Interface variants of a nanobody designed against an AbrB family transcriptional regulator

Target, an AbrB family transcriptional regulator or possibly one domain of it: MEKDSPRALAPTSTTFLDTRFRNRVVIFPDGSMLYVSKGEAVAQTASHVEYLDAHPDFKRLEDRA

Starting nanobody (VHH, 122 residues): EVQLVESGGGLVQPGRSLTLSCAASGFTSIHGLMGWYRQAPGKQRELVAAIVFKWTYYADSVKGRFTISRDNAKNSIYLQMNSLRPEDTALYYCALKVARPDGDDLSPLTYWGQGTQVTVSS

Structure prediction before any mutation:
Amino acid sequence: MEKDSPRALAPTSTTFLDTRFRNRVVIFPDGSMLYVSKGEAVAQTASHVEYLDAHPDFKRLEDRA
Amino acid sequence: EVQLVESGGGLVQPGRSLTLSCAASGFTSIHGLMGWYRQAPGKQRELVAAIVFKWTYYADSVKGRFTISRDNAKNSIYLQMNSLRPEDTALYYCALKVARPDGDDLSPLTYWGQGTQVTVSS
């Protein structure tokens, strides 16, 4: 844990495998967007992680922590 | 071809309710954003409420007053607008925003309805 991060942990991201497309834009309910590149999407907010966890096309890749 | 047809706008007094409807044809994807935007004169168009997959979104200014719903059998969405205020006055657009996977241009396509006017005034 870096001392300069305010009480937040070091930036982490959750990688998801897109089981349907290699490249696309994911459109979230609030209108924000996330790119899938080479079959992977990297979610950096809790709301994006929650959405992708529930999405039938996506699977969380746990080895990217 | 995709068509979106809005209805239900009108002139109402503050505190009253309206229900907007949007019927979609030529498109059946449930993997895009379908929702309501609004634009008041001199302002930018803003997202008011949306449904994506099984999730809903509301702008902070309408939470608790507006409710979006979907009827898949009719390919329609609805916006129930309660406790209307003068600042809700705007042209309301139904929108469908869809992804374009695995192409040269990944930018989403956005389809708009014609707009239905909502005016809240004494």

The site spanned target strand residues including Arg24, Val25, Ile27, Met33 and Tyr35, loop segments at Phe21–Asn23 and Pro29–Asp30, and a helix bearing Glu50, Tyr51 and Ala54, followed by His55 and Pro56. Of the starting nanobody's three binding loops, CDR1 met Ile27, CDR2 covered the Pro29 loop and the helix region, and CDR3 lay across the strands and the Phe21 loop. Residues were numbered sequentially along each chain, with no antibody numbering scheme.

All structures and binding outcomes were computed predictions, and none was measured experimentally. Each mutant was built on and compared with the incumbent, the best design up to that point.

1. The F53L/L106F mutant's predicted affinity probably sank below that of the starting design. Binder Phe53, in CDR2, had rested against target Tyr51, His55 and Pro56, and binder Leu106, in CDR3, against target Asn23 and Tyr35. The swaps took an aromatic ring from the first patch and added one to the second. Either could have spoiled the fit, but the mutant could not be placed reliably on the target, so its contacts were unknown.

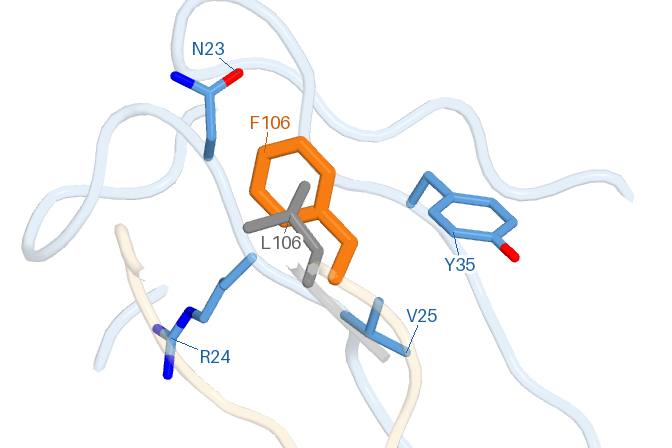
L106F near target Asn23, Arg24, Val25 and Tyr35, with the old side chain in gray, the new one in orange and target residues in blue. Here and below, any dashes link polar atoms that lie close in one sampled model; the description keeps to bonds found in a majority of the models.

2. The A50L/Y57K mutant was predicted to bind less strongly than the incumbent. In CDR2, Ala50 had only grazed target Pro29, while Tyr57 had lain against target Pro29 and Asp30. No dependable pose emerged. Lysine might in principle pair with Asp30, but it lacks the flat face that suits a proline ring, and leucine may have crowded the same loop.

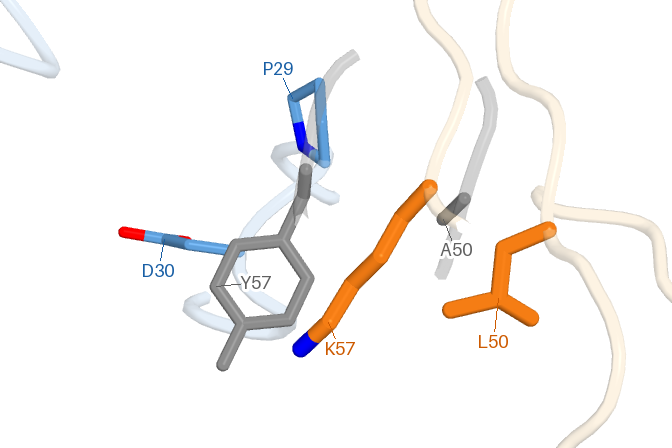
Y57K and A50L beside target Pro29 and Asp30.

3. The computed affinity conferred by L33A/L106D trailed that of the incumbent. Binder Leu33, in CDR1, had contacted target Ile27, and binder Leu106 had met target Asn23 and Tyr35. The new arrangement was uncertain, but both swaps removed nonpolar surface, and aspartate would be costly to shield from water against an aromatic ring.

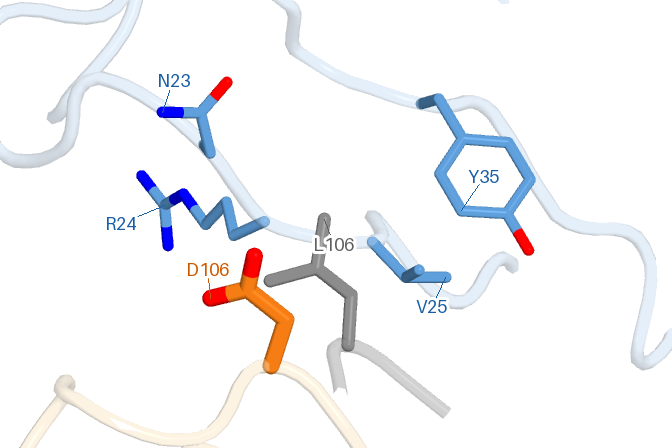
L106D overlaid on the earlier design's pose, with target Asn23, Arg24, Val25 and Tyr35.

4. F53Y with T110K likely disfavored complex formation in the prediction. The first swap added a hydroxyl to the ring facing target Tyr51, His55 and Pro56; the second placed a charge at a CDR3 position with no persistent target contact. The mutant had no trustworthy pose, and the earlier contacts did not explain the loss.

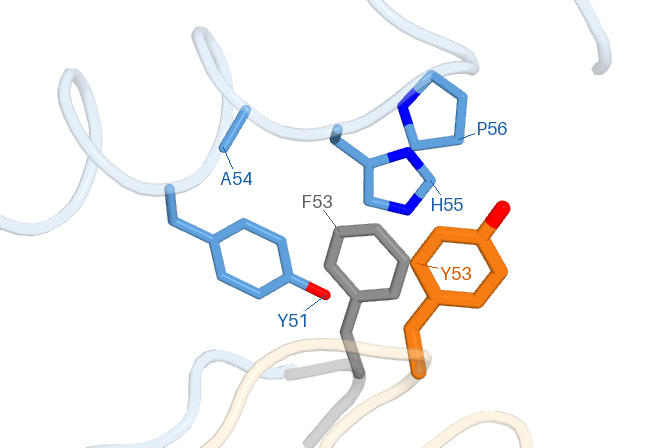
F53Y with target Tyr51, Ala54, His55 and Pro56.

5. When Y57E and K97N were introduced into the incumbent, modelled binding declined. Glutamate replaced the ring that had covered target Pro29 and Asp30, and may have been repelled by the latter. Binder Lys97, in CDR3, had only brushed target Ile27 and Met33. The geometry was unresolved, and neither swap could be singled out.

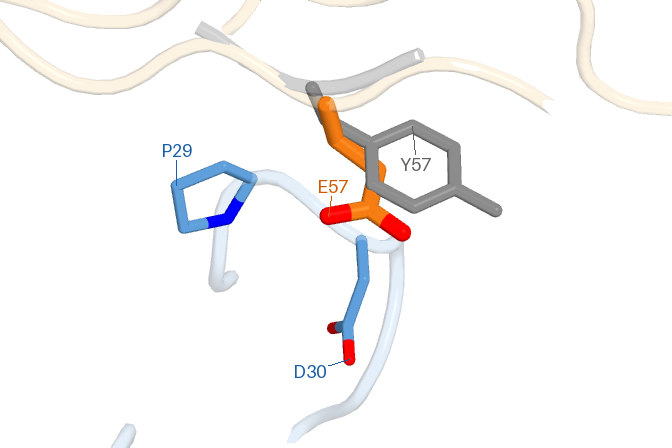
Y57E superimposed on the earlier design's pose, beside target Pro29 and Asp30.

6. Relative to the incumbent, F53M/L106S was predicted to bind worse. A flexible chain replaced the rigid ring next to target Tyr51, His55 and Pro56, and a small polar group replaced the leucine on target Asn23 and Tyr35. Looser packing at either patch was plausible, although no reliable complex was available to show it.

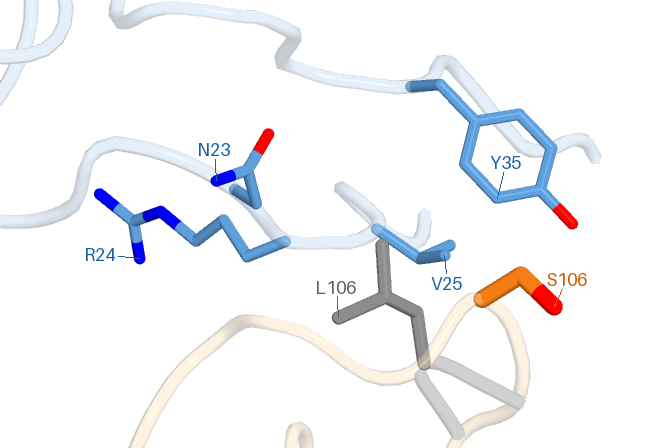
L106S laid onto the earlier design's pose, near target Asn23, Arg24, Val25 and Tyr35.

7. The W55H/D102W mutant's computed affinity probably fell below the incumbent's. Binder Trp55, in CDR2, had bridged target Pro29 and the helix residues Glu50, Tyr51 and Ala54. Binder Asp102, in CDR3, had touched target Phe21 and hydrogen-bonded to the backbone of Arg22 and Asn23. New contacts could not be assigned, but histidine offered less surface than tryptophan, and an indole could not accept hydrogen bonds as a carboxylate does.

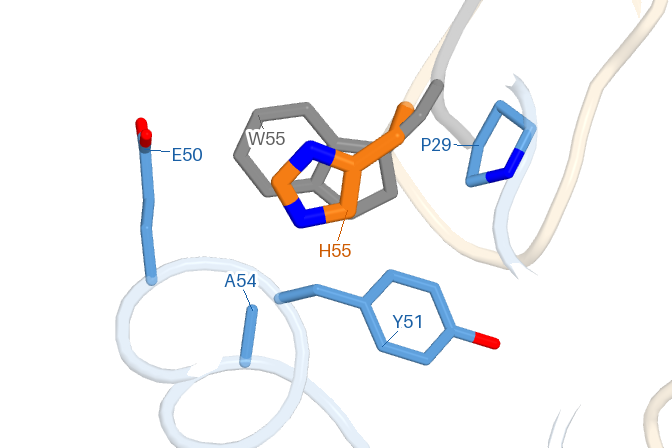
W55H with target Pro29, Glu50, Tyr51 and Ala54.

8. The Y57K/L106Y mutant was expected to bind less strongly than the incumbent. Lysine again displaced the ring on target Pro29 and Asp30, while tyrosine brought more bulk to the leucine's place by target Asn23 and Tyr35. The binding mode was ill defined, so lost packing and crowding remained conjectures.

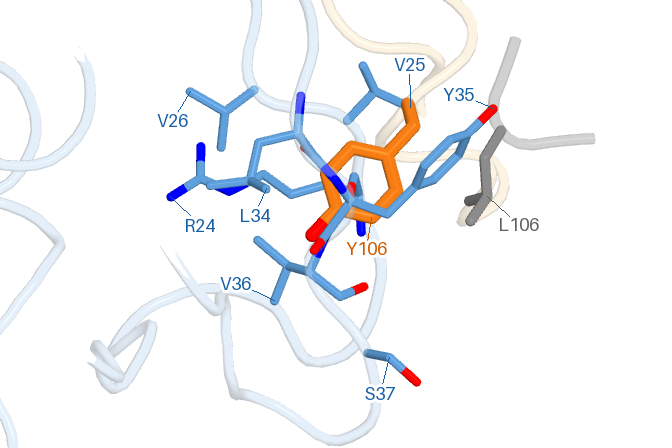
L106Y overlaid on the earlier design's pose, among target residues including Arg24, Val25 and Tyr35.

9. The affinity predicted for L33I/F53M trailed the incumbent's. Both swaps preserved nonpolar character, at the contact with target Ile27 and at that with target Tyr51, His55 and Pro56, respectively. No firm pose was obtained, but the result suggested that shape mattered, beyond hydrophobicity, at one or both positions.

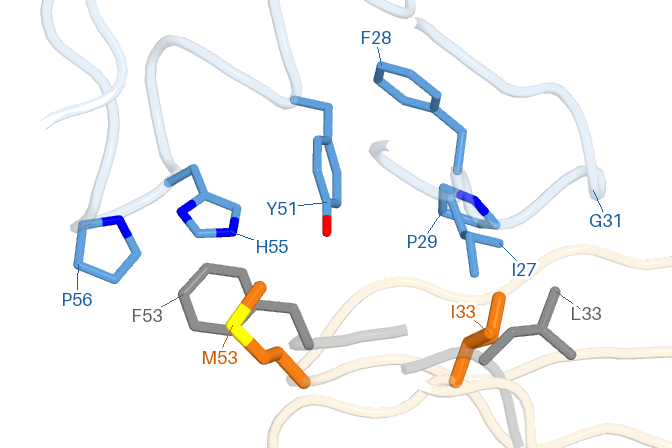
F53M and L33I on the earlier design's pose, with target residues including Ile27, Pro29, Tyr51, His55 and Pro56.

10. Y57H with L106V likely disfavored formation of the modelled complex. Histidine kept a smaller, more polar ring for target Pro29 and Asp30, and valine shortened the reach toward target Asn23 and Tyr35. Either may have left its patch underfilled, though the mutant's placement was uncertain. The starting design remained the incumbent.

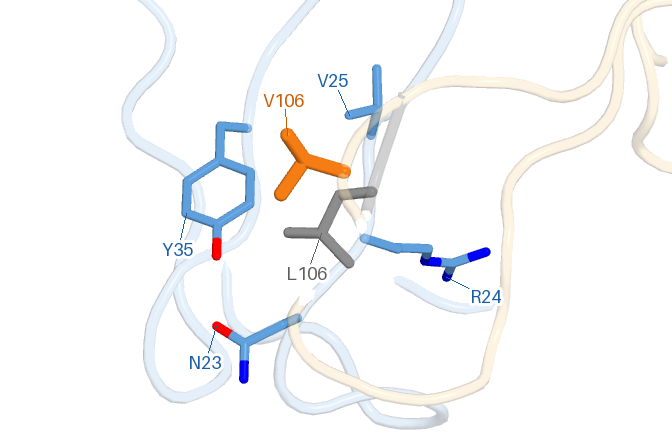
L106V near target Asn23, Arg24, Val25 and Tyr35.

11. When H31D and W55F were introduced, predicted binding improved. Binder His31, in CDR1, had made no lasting contact, whereas Asp31 formed a salt bridge with target Arg24 and a hydrogen bond to target His55, despite lying near the like charge of target Asp57. Binder Phe55 retained the tryptophan's contacts with target Pro29, Glu50, Tyr51 and Ala54. The new polar links offered the more visible explanation, but the smaller ring may also have helped. Both swaps were carried forward.

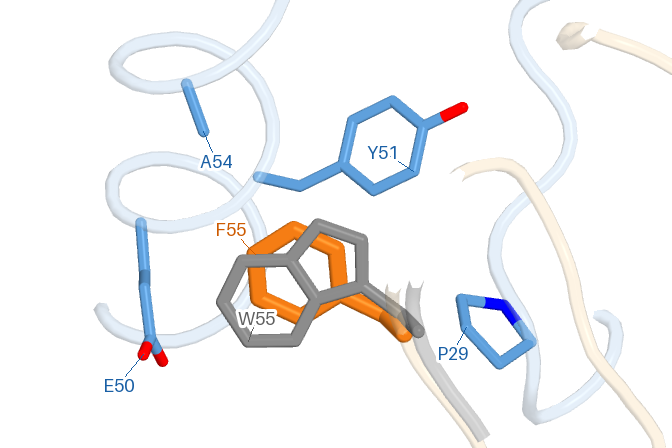
W55F with target Pro29, Glu50, Tyr51 and Ala54.

12. Relative to the new incumbent, I30V/L106F was computed to bind worse. Binder Ile30, in CDR1, had skimmed target His55 and Pro56, and the shorter valine kept no steady contact. Binder Phe106 still met target Asn23 and Tyr35, but binder Pro101 lost its packing against target Arg24. The larger ring thus gained no new partner, and one swap or both may have shifted CDR3.

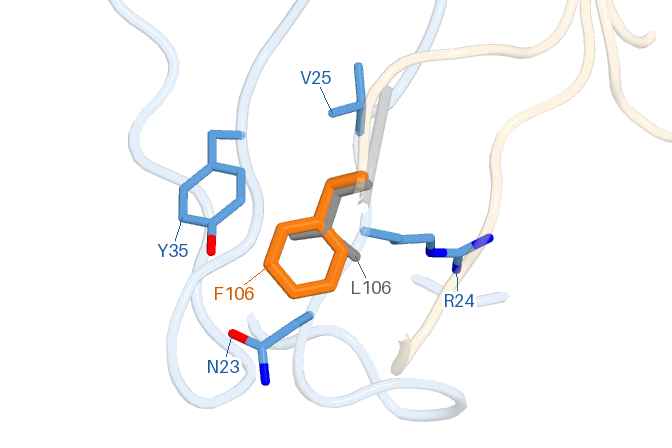
L106F beside target Asn23, Arg24, Val25 and Tyr35.

13. The L33K/V52S mutant's modelled affinity probably sank far below the incumbent's. In the incumbent, binder Leu33 lay against target Ile27 and Pro29, and Val52 of CDR2 against target Pro29 and Tyr51. The mutant had no credible pose. Making both side chains polar at once may have stripped much of the nonpolar cover from the target's proline.

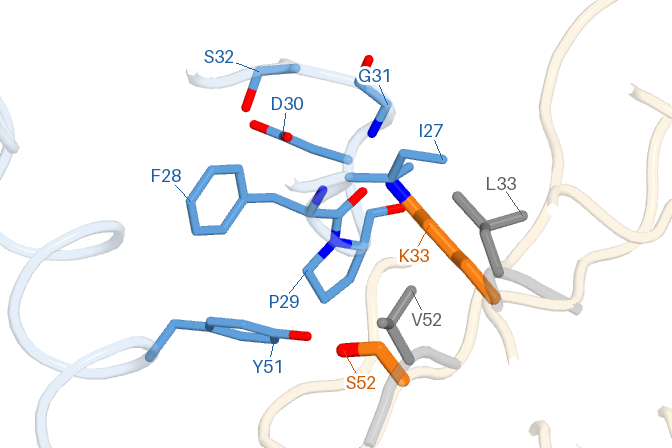
L33K and V52S on the earlier design's pose, with target Ile27 through Ser32 and Tyr51.

14. The I30T/L106N mutant was predicted to bind less strongly than the incumbent. Binder Thr30 gave up the isoleucine's light touch on target His55 and Pro56. Binder Asn106 stayed against target Asn23 but exchanged packing on Tyr35 for a hydrogen bond, and binder Pro101 again parted from target Arg24. The new bond apparently did not repay the lost packing.

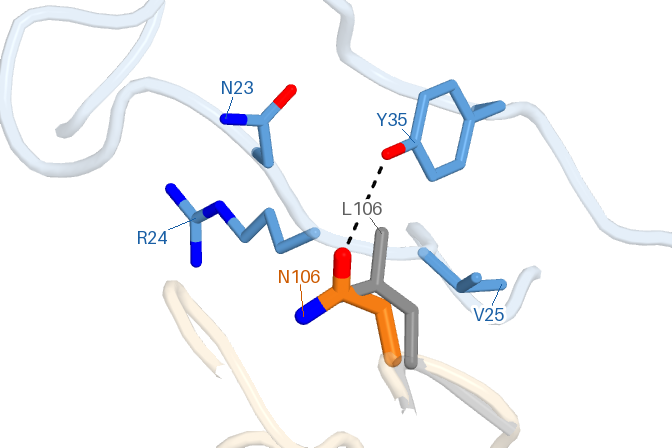
L106N near target Asn23, Arg24, Val25 and Tyr35.

15. The computed affinity conferred by F55W/K97Y trailed the incumbent's by a wide margin. Binder Phe55 had contacted target Pro29 and the helix, and binder Lys97 had by now settled against target Ile27. The mutant could not be positioned with confidence. Because the starting design had accommodated Trp55, suspicion fell more on the bulky tyrosine, although that swap was not tested alone.

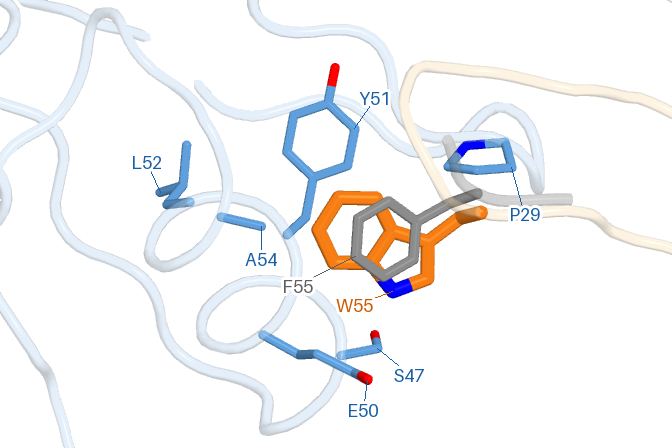
F55W superimposed on the earlier design's pose, with target residues including Pro29, Glu50, Tyr51 and Ala54.

16. L33R with T56V likely favored complex formation in the prediction. Binder Arg33 preserved the leucine's packing on target Ile27 and Pro29 and added hydrogen bonds to the backbone of Phe28 and Pro29. Arginine plausibly suited this spot because its aliphatic stem could cover nonpolar residues while its guanidinium reached carbonyl oxygens. Val56, in CDR2, only grazed target Pro29, as threonine had, and binder Val52 gained contact with target Phe28. The contacts pointed toward the arginine, but the swaps were not separated. Both entered the incumbent.

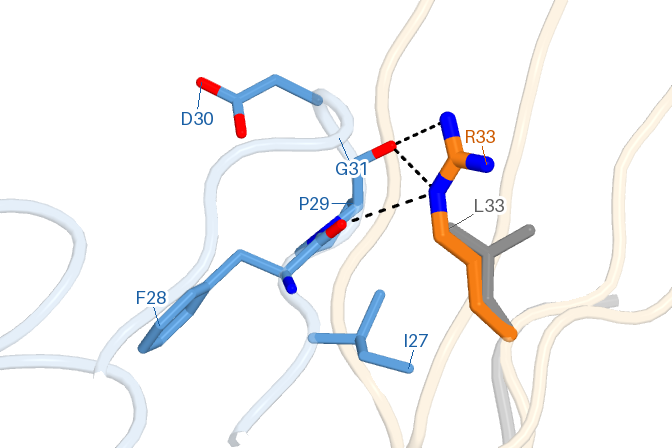
L33R with target Ile27, Phe28, Pro29, Asp30 and Gly31.

17. When Y57G and P101N were introduced into that incumbent, predicted binding declined steeply. Glycine removed the side chain that had lain on target Pro29 and Asp30, and asparagine replaced the CDR3 proline that had met target Phe21 and Arg24. No reliable pose resulted. Besides sacrificing packing, both swaps may have made their loops more flexible and so costlier to order on the target.

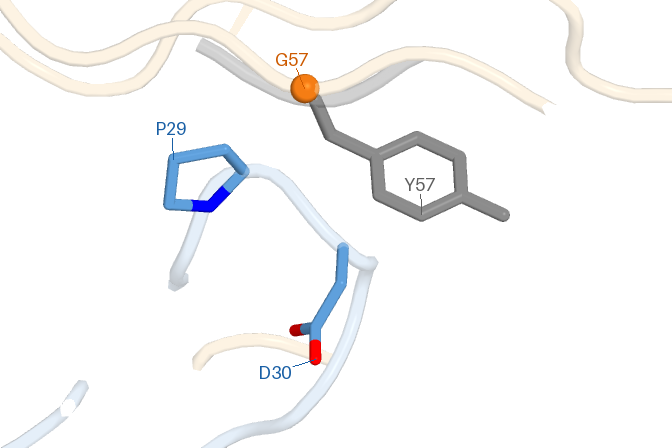
Y57G laid onto the earlier design's pose, beside target Pro29 and Asp30.

The best design overall was mutant 16, which carried H31D, L33R, W55F and T56V. It was predicted to bind far better than the starting design, and its interface was modelled with moderate confidence.

Final nanobody: EVQLVESGGGLVQPGRSLTLSCAASGFTSIDGRMGWYRQAPGKQRELVAAIVFKFVYYADSVKGRFTISRDNAKNSIYLQMNSLRPEDTALYYCALKVARPDGDDLSPLTYWGQGTQVTVSS

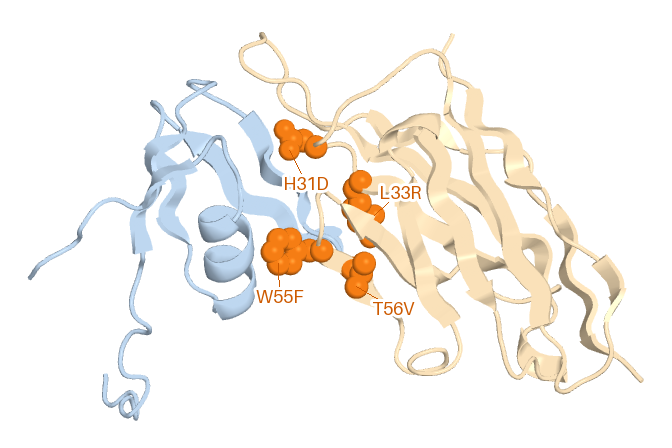
The whole final complex, with the target in pale blue, the binder in pale orange and side chains that differ from the start as orange spheres.

The predictions favored a binder that enclosed target Pro29 and the helix with nonpolar and aromatic CDR2 side chains: compact Ala50 and Val52, phenylalanines at 53 and 55, and Tyr57 over target Pro29 and Asp30. In CDR1 they favored charged residues with defined partners, namely Asp31 toward target Arg24 and His55, and Arg33 lying on target Ile27 while bonding to the nearby backbone. The preferred CDR3 kept Pro101 on target Phe21 and Arg24, Asp102 bonded to the target backbone at Arg22 and Asn23, and a medium-sized aliphatic Leu106 on target Asn23 and Tyr35. Binder Lys97 and Pro108 completed the cover of target Ile27.

Because swaps always came in pairs, the evidence on what to avoid was strongest where it recurred. Every mutant that replaced binder Phe53, Tyr57 or Leu106 was predicted to bind worse, even with conservative substitutes, as were both that shortened binder Ile30. The largest predicted losses accompanied L33K/V52S, F55W/K97Y and Y57G/P101N, each of which altered side chains packed around target Ile27 or Pro29. Overall, the predictions favored adding polar bonds while keeping the existing packing, and disfavored giving up that packing for them.